The target is a cytochrome c domain-containing protein from an unclassified member of the Opitutaceae. Its binding site combines helical segments, rich in charged side chains, with neighbouring loops. All structures and binding effects described here are computed, and none is measured.

Target sequence: MKVSSSLLLASAGLLCLSSVSFADQAQEKAKENWTKMCARCHAADGTGNTKVGKKLNVKDYTSADAQAKMTDDEMLKSVLEGVKDDNGKEKMQPYKEKLTEAEAKDLVALIRSMKK

Starting binder, a minibinder of 93 residues: MSEEEIKEMIRKAIELIKEHIKDVKLLENKPFNPNEPLVMLAMLRTKSGISFYVFVDPDVGRFIVSKPDGSYVDVEFPHEEMEEVMTKVLKAL

A model of the two together, with the target as the first chain:
């Protein structure tokens, strides 16, 4: 019957749009969190080309070489637990009190997407 | 730079954005915290989803504008150049 075939096509299209919509919301939230919490040191594009980022010797996340030297678990730990320099001073503050683990994983995925 | 000067810079930055962008809403206006001097201090957003982020670090200011199409402006400036730099960015929007 024509109605049943049209309904199936509409359902498939709706499901695809719904899936993309949820993924887009997670990406937009990750971009907002990046900008609010990370971009000041890391830059919006992840290059670290900021005065503070250069002083702290932050990585250039657009570099494929830099990305290859880090695992997702190491990046996640850095976001949640922070990073200390050689003298034990805080280089990057921990974000576990400001971000859920899921939000931190979304930031790691965003960082991976900055690779050129 | 004193805490009072930083507060005044943020107030001026918010006013400057509001003067150039009529449908903008202030979403966050964090007070200066000497224990966290390196964080976003103000965020504003338009109904169309353009976001404005203002930072005041010890040596520099930073202004980030993020658009829904994924494009952005990310500029760093000496504190005394804030009005000039931000106005140029805002007029180009």
């Amino acid at each position: 019957m024509k109605v049943s075939s049209s309904l199936l096509l509409a359902s498939a299209g709706l499901l695809c749009l719904s899936s993309v919509s949820f993924a887009d919301q997670a990406q937009e939230k990750a971009k907002e969190n990046w900008t609010k919490m990370c971009a000041r040191c890391h830059a919006a594009d992840g290059t670290g080309n900021t005065k503070v980022g250069k002083k702290l010797n932050v990585k250039d996340y657009t570099s494929a070489d830099a990305q290859a030297k880090m695992t997702d678990d190491e990046m996640l730990k850095s976001v949640l637990e922070g990073v200390k320099d050689d003298n034990g001073k805080e280089k990057m503050q921990p974000y576990k009190e400001k971000l859920t683990e899921a939000e931190a994983k979304d930031l790691v995925a965003l960082i991976r997407s900055m690779k050129k | 730079m004193s805490e009072e000067e930083i507060k005044e810079m943020i107030r001026k930055a918010i006013e400057l954005i509001k003067e150039h962008i009529k449908d903008v809403k202030l979403l966050e206006n964090k007070p200066f915290n000497p224990n966290e001097p390196l964080v976003m201090l103000a965020m504003l957003r338009t109904k169309s989803g353009i976001s404005f982020y203002v930072f005041v670090d010890p040596d520099v200011g930073r202004f980030i504008v993020s658009k829904p199409d994924g494009s952005y402006v990310d500029v760093e400036f000496p504190h005394e150049e804030m009005e000039e730099v931000m106005t140029k960015v805002l007029k180009a929007l």

On the target, the site runs along the helix from Glu28 to Arg40, continues through a loop containing Ala44, Asp45 and Thr50, and reaches the helical Lys51 and Val52. Loop residues between Glu90 and Lys98 also border it. The starting binder meets the target mainly with its strands and serves as the current lead at the outset.

## Trial 1: position 28

The variant has alanine in place of the binder's Glu28; predicted affinity is greatly decreased relative to the current lead. Glu28, on the first strand, forms a salt bridge with target Lys36. Alanine has neither the charge nor the reach for this, keeps no steady contact, and the pose shifts. The bridge probably helps position the binder.

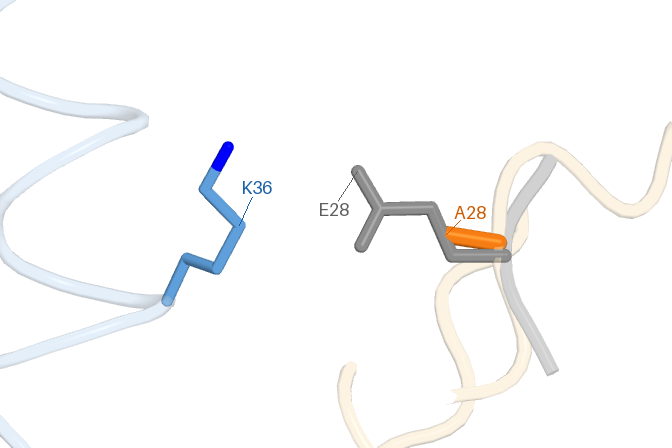
Alanine in place of binder Glu28 near target Lys36, with the old side chain gray, the new one orange and the target blue. Each close-up shows one of several predicted models, with close polar atoms joined by dashes; the text goes by what most predictions agree on, which may be fewer bonds.

## Trial 2: positions 57, 64 and 74

With glutamate in place of Asp57, phenylalanine in place of Ile64 and serine in place of Asp74, predicted affinity goes down sharply. In the current lead, these strand residues respectively pair with target Arg40, lie against target Thr35 and hydrogen-bond to the backbone of target Ala44. The variant cannot be placed reliably, so its contacts are unknown and no single edit can be blamed.

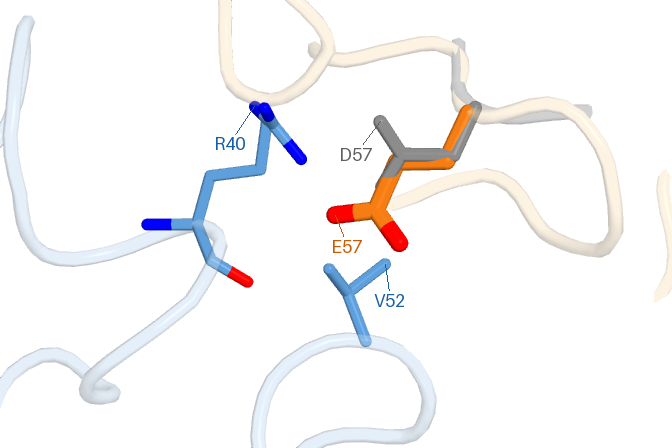
Glutamate in place of binder Asp57, overlaid on the earlier pose, with target Arg40 and Val52.

## Trial 3: position 36

The predicted affinity conferred by isoleucine in place of the binder's Glu36 trails that of the current lead. Neither side chain holds a steady target contact from this loop, so the contacts do not explain the loss. Isoleucine branches close to the backbone and may suit the loop's shape poorly.

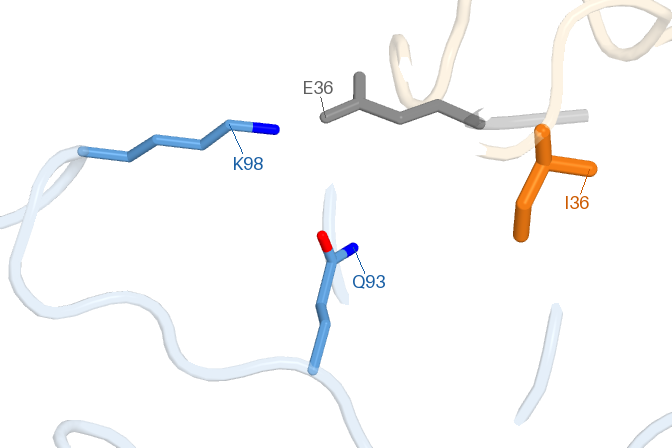
Isoleucine in place of binder Glu36, with target Gln93 and Lys98.

## Trial 4: position 36

Against the current lead, alanine in place of the binder's Glu36 likely ties on binding. Alanine also makes no lasting contact, while binder Leu41 and Phe55 settle against target Lys36 without evident benefit. The negative charge seems dispensable, so its removal is unlikely to explain the isoleucine result. The starting binder remains the current lead.

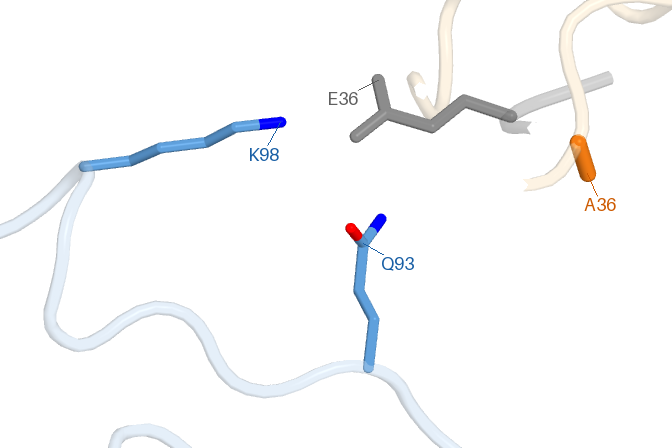
Alanine in place of binder Glu36, with target Gln93 and Lys98.

## Trial 5: position 32

The variant has histidine in place of the binder's Phe32; predicted affinity is increased relative to the current lead. Phenylalanine finds no steady partner from this loop, whereas histidine hydrogen-bonds to the backbone of target Lys36. A ring with polar nitrogens plausibly suits this charged helix better than a purely hydrophobic one. His32 is carried forward.

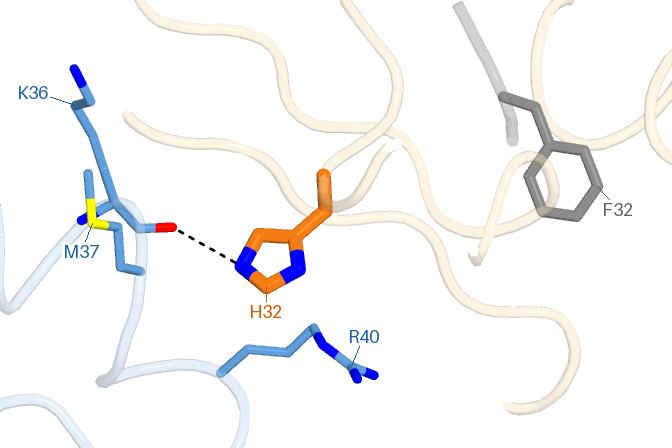
Histidine in place of binder Phe32, with the old binder overlaid on the new pose, beside target Lys36, Met37 and Arg40.

## Trial 6: positions 53, 55 and 66

With phenylalanine in place of Tyr53, tryptophan in place of Phe55 and leucine in place of Ser66, predicted affinity goes up. On the third strand, Phe53 keeps the tyrosine's contacts with target Thr35 and Lys36, and the larger Trp55 adds Thr35 to the Lys36 and Arg40 that phenylalanine covers. On the fourth strand, Leu66 reaches target Glu32, where serine has no stable contact.

Elsewhere, binder His32 trades its backbone hydrogen bond for contact with target Met37, binder Asn33 hydrogen-bonds to target Glu90, and binder Met43 moves from target Lys36 to Glu32. Broader coverage of the helix's nonpolar side-chain carbons may explain the gain, though no edit is isolated. All three are carried forward.

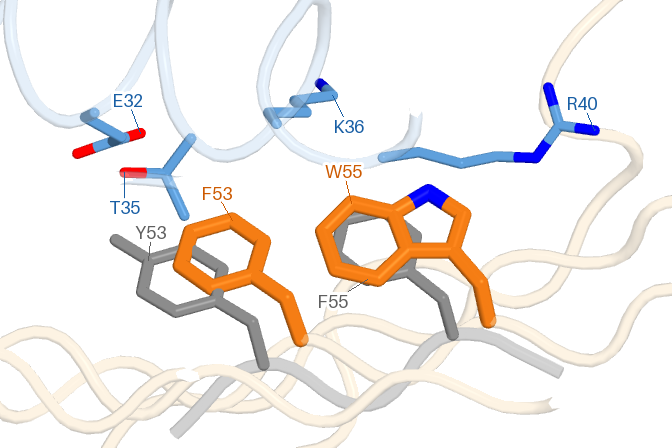
Tryptophan in place of binder Phe55 and phenylalanine in place of Tyr53, with target Glu32, Thr35, Lys36 and Arg40.

## Trial 7: position 36

The predicted affinity conferred by lysine in place of the binder's Glu36 roughly equals that of the current lead. The glutamate only grazes target Arg40, and the lysine has no steady partner, while binder Leu41 gains contact with target Lys36. Even a charge reversal appears tolerated here. The edit is not kept.

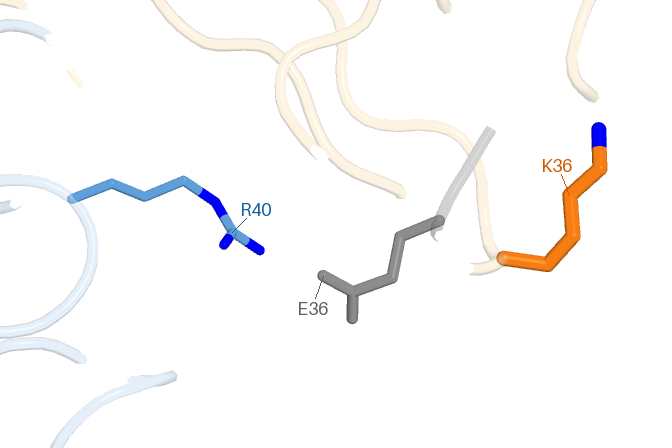
Lysine in place of binder Glu36, with target Arg40.

## Trial 8: positions 35, 53 and 72

Against the current lead, leucine in place of Asn35, lysine in place of Phe53 and methionine in place of Tyr72 together likely lose heavily on binding. Loop residue Asn35 only brushes target Glu90, whereas Leu35 meets target Gln93 and Tyr95 and makes a backbone hydrogen bond to the latter. Lys53 gives up the ring's hold on target Thr35 and Lys36, scarcely reaching Glu32. Met72 keeps target Ala44 but exchanges Asp45 for Lys31.

The pose shifts, breaking binder Glu28's salt bridge and His32's contacts. The new loop contacts apparently cannot compensate for what is lost along the helix.

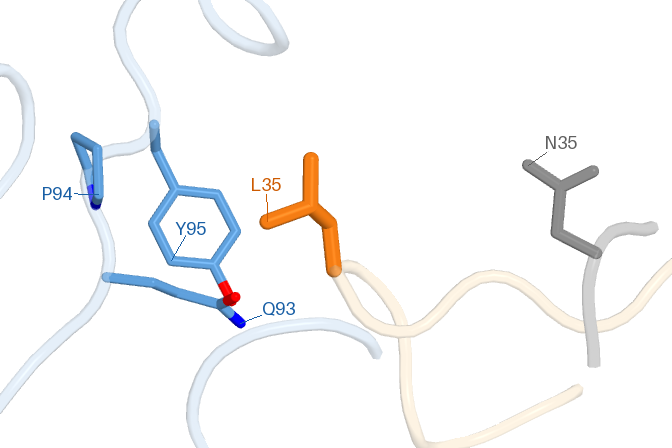
Leucine in place of binder Asn35, with the old binder overlaid on the new pose, beside target Gln93, Pro94 and Tyr95.

## Trial 9: position 76

The variant has histidine in place of the binder's Glu76; predicted affinity is greatly decreased relative to the current lead. From the fifth strand, glutamate rests against target Thr50 and Lys51 and hydrogen-bonds to the Lys51 backbone. Histidine keeps none of this, and binder Asn33 loses its bond to target Glu90. A flexible carboxylate seems better suited than a mostly neutral ring to accepting a backbone hydrogen bond beside a lysine.

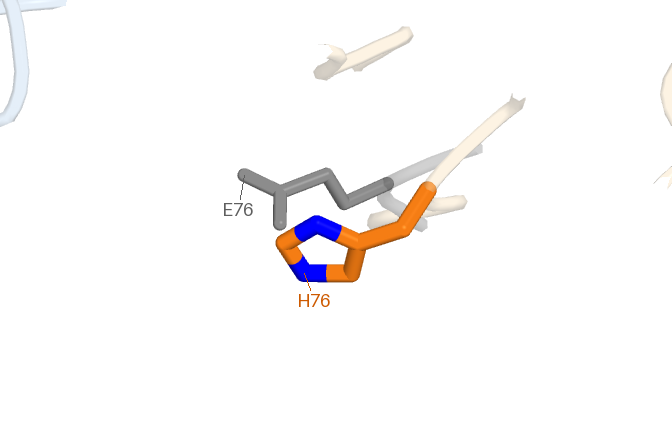
Histidine in place of binder Glu76, with the old binder overlaid on the new pose and no target residue drawn.

## Trial 10: position 66

With histidine in place of the binder's Leu66, predicted affinity goes down. Leucine lies against target Glu32, while histidine contacts and hydrogen-bonds to target Thr35. Other packing is gained on the helix, but binder His32 leaves target Arg40, and Asn33 leaves target Glu90 and Gln93. The new hydrogen bond apparently does not repay this rearrangement.

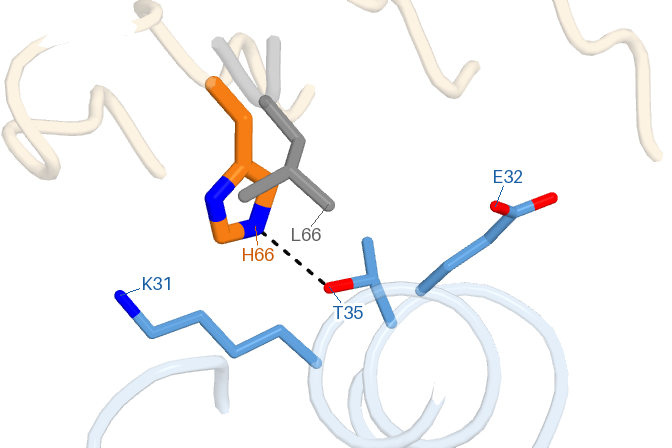
Histidine in place of binder Leu66, with target Lys31, Glu32 and Thr35.

## Trial 11: positions 43, 64 and 68

The predicted affinity conferred by asparagine in place of Met43, threonine in place of Ile64 and arginine in place of Pro68 trails that of the current lead. Asn43, on the second strand, loses methionine's contact with target Glu32 and only skims Lys36. Thr64 still meets target Thr35, but offers less nonpolar surface. In a loop, Arg68 turns proline's glancing contact with target Glu28 into a salt bridge. Binder His32 also swaps target Arg40 for a hydrogen bond to the Met37 backbone. Lost packing may outweigh the polar gains, although the edits cannot be separated.

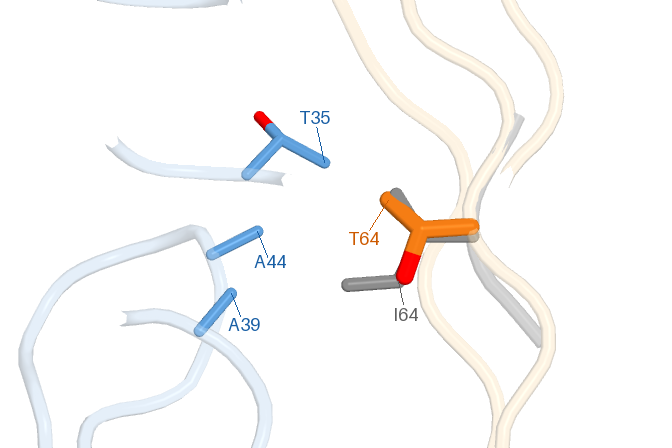
Threonine in place of binder Ile64, with target Thr35, Ala39 and Ala44.

## Trial 12: positions 55, 59 and 76

Against the current lead, methionine in place of Trp55, glutamine in place of Asp59 and alanine in place of Glu76 together likely lose by a wide margin on binding. No dependable pose emerges. The edits remove the broad ring over the target helix, loop residue Asp59's salt bridge with target Lys51, and Glu76's bond to that lysine's backbone. Any of these losses could contribute.

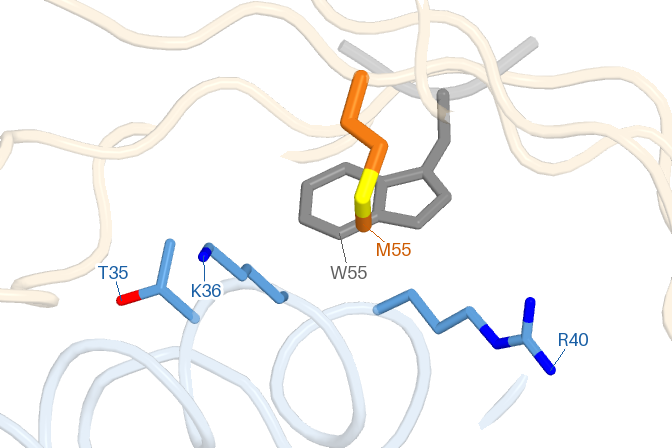
Methionine in place of binder Trp55, with target Thr35, Lys36 and Arg40.

## Trial 13: position 66

The variant has phenylalanine in place of the binder's Leu66; predicted affinity is greatly decreased relative to the current lead. The ring lies against target Lys31 instead of Glu32, and binder Asn33 again loses its bond to target Glu90. Both rings tried here abandon Glu32, suggesting that leucine's shape matters and hydrophobicity alone is insufficient.

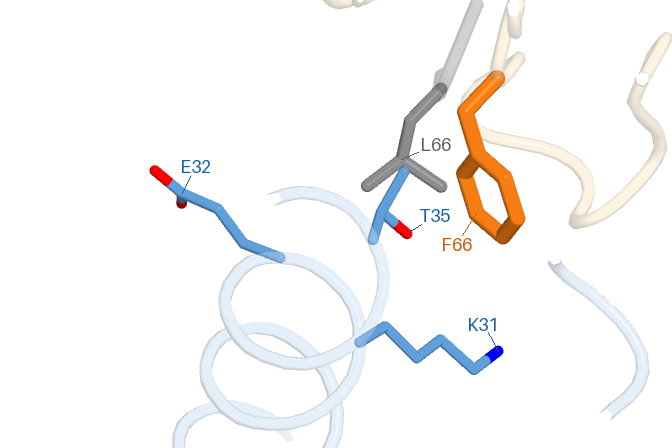
Phenylalanine in place of binder Leu66, with target Lys31, Glu32 and Thr35.

## Trial 14: positions 39, 55 and 76

With methionine in place of Val39, phenylalanine in place of Trp55 and isoleucine in place of Glu76, predicted affinity goes down steeply. In the current lead, loop residue Val39 and Trp55 both touch target Arg40. The variant's placement is too uncertain to show new contacts. Phenylalanine already occupies position 55 in the starting binder, and isoleucine's side chain cannot hydrogen-bond to target Lys51, so losing Glu76 is a plausible but unproven cause.

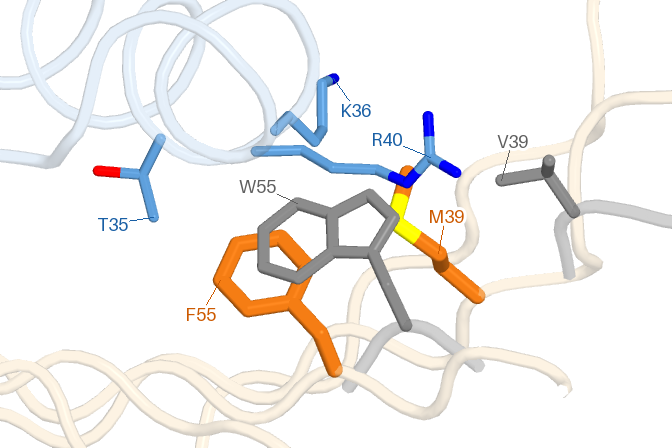
Phenylalanine in place of binder Trp55 and methionine in place of Val39, with target Thr35, Lys36 and Arg40.

## Trial 15: position 72

The predicted affinity conferred by phenylalanine in place of the binder's Tyr72 about equals that of the current lead. Either ring sits against target Ala44 and Asp45 from the fifth strand, so the hydroxyl appears to add little. Tyr72 is retained.

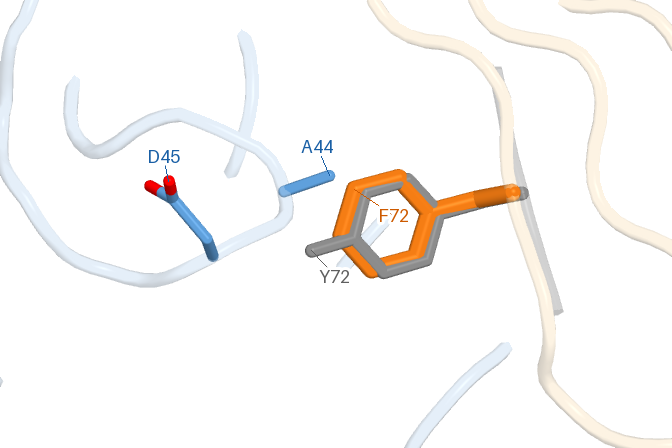
Phenylalanine in place of binder Tyr72, with target Ala44 and Asp45.

## Trial 16: positions 45, 53 and 72

Against the current lead, proline in place of Arg45, tryptophan in place of Phe53 and leucine in place of Tyr72 together likely lose substantially on binding. Proline removes the salt bridge to target Glu32 and, lacking a backbone NH, may disturb the second strand. Trp53 adds target Glu32 to the contacts at Thr35 and Lys36, while Leu72 keeps target Ala44 but loses Asp45. Binder His32, Asn33 and Met43 also lose contacts. Any benefit from the larger ring is hidden by the combination.

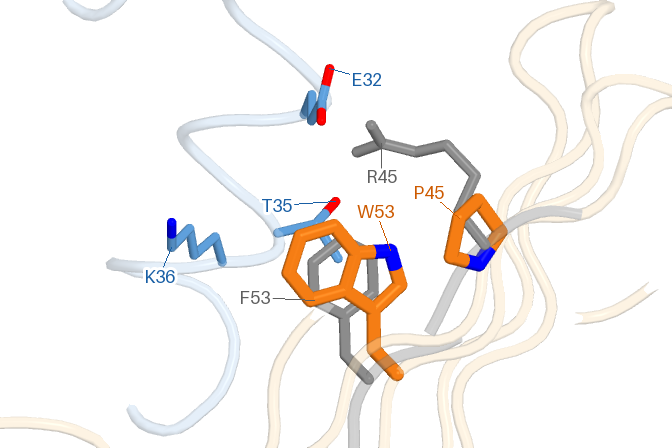
Tryptophan in place of binder Phe53 and proline in place of Arg45, with target Glu32, Thr35 and Lys36.

## Trial 17: positions 59, 68 and 74

The variant has proline in place of Asp59, aspartate in place of Pro68 and asparagine in place of Asp74; predicted affinity is greatly decreased relative to the current lead. No trustworthy pose is available. Judging from the old contacts, Pro59 forfeits the salt bridge to target Lys51, Asp68 may repel target Glu28, and neutral Asn74 may hold the backbone of target Ala44 less firmly. Their separate effects are unknown.

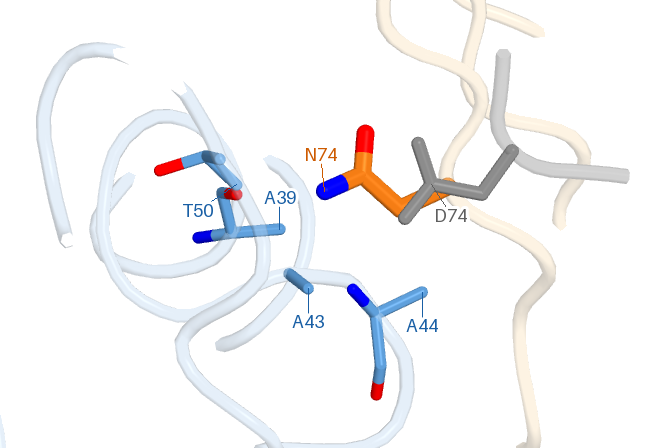
Asparagine in place of binder Asp74, overlaid on the earlier pose, with target Ala39, Ala43, Ala44 and Thr50.

## The resulting design

The best design overall comes from trial 6 and differs from the start by His32, Phe53, Trp55 and Leu66. It is predicted to bind more strongly than the start, and its modelled interface is well defined.

Final sequence: MSEEEIKEMIRKAIELIKEHIKDVKLLENKPHNPNEPLVMLAMLRTKSGISFFVWVDPDVGRFIVLKPDGSYVDVEFPHEEMEEVMTKVLKAL

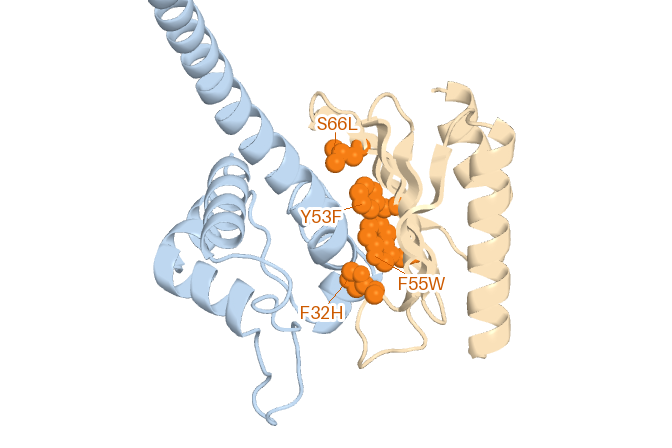
The whole final complex, with the target pale blue, the binder pale orange and side chains that differ from the start as orange spheres.

## What this target wants

The predictions favor nonpolar coverage of the target helix, supported by matched charges. Binder Phe53 and Trp55 provide aromatic surface across target Thr35, Lys36 and Arg40, while Ile64 meets Thr35 and Met43 and Leu66 meet Glu32. Leucine is preferred to either ring tried at binder position 66, and histidine to phenylalanine at 32. At binder position 72, tyrosine and phenylalanine serve about equally against target Ala44 and Asp45.

The best-supported polar anchors are binder Glu28, paired with target Lys36, and binder Glu76, bonded to the backbone of target Lys51. The models also retain binder Arg45 against target Glu32, Asp57 against Arg40, Asp59 against Lys51 and Asp74 against the Ala44 backbone, though these are only changed in combination.

Binder position 36 tolerates glutamate, alanine or lysine, but isoleucine is disfavored. Above all, the predictions argue against removing the acidic anchors, or accepting a new hydrogen bond or salt bridge at the expense of established packing on the helix.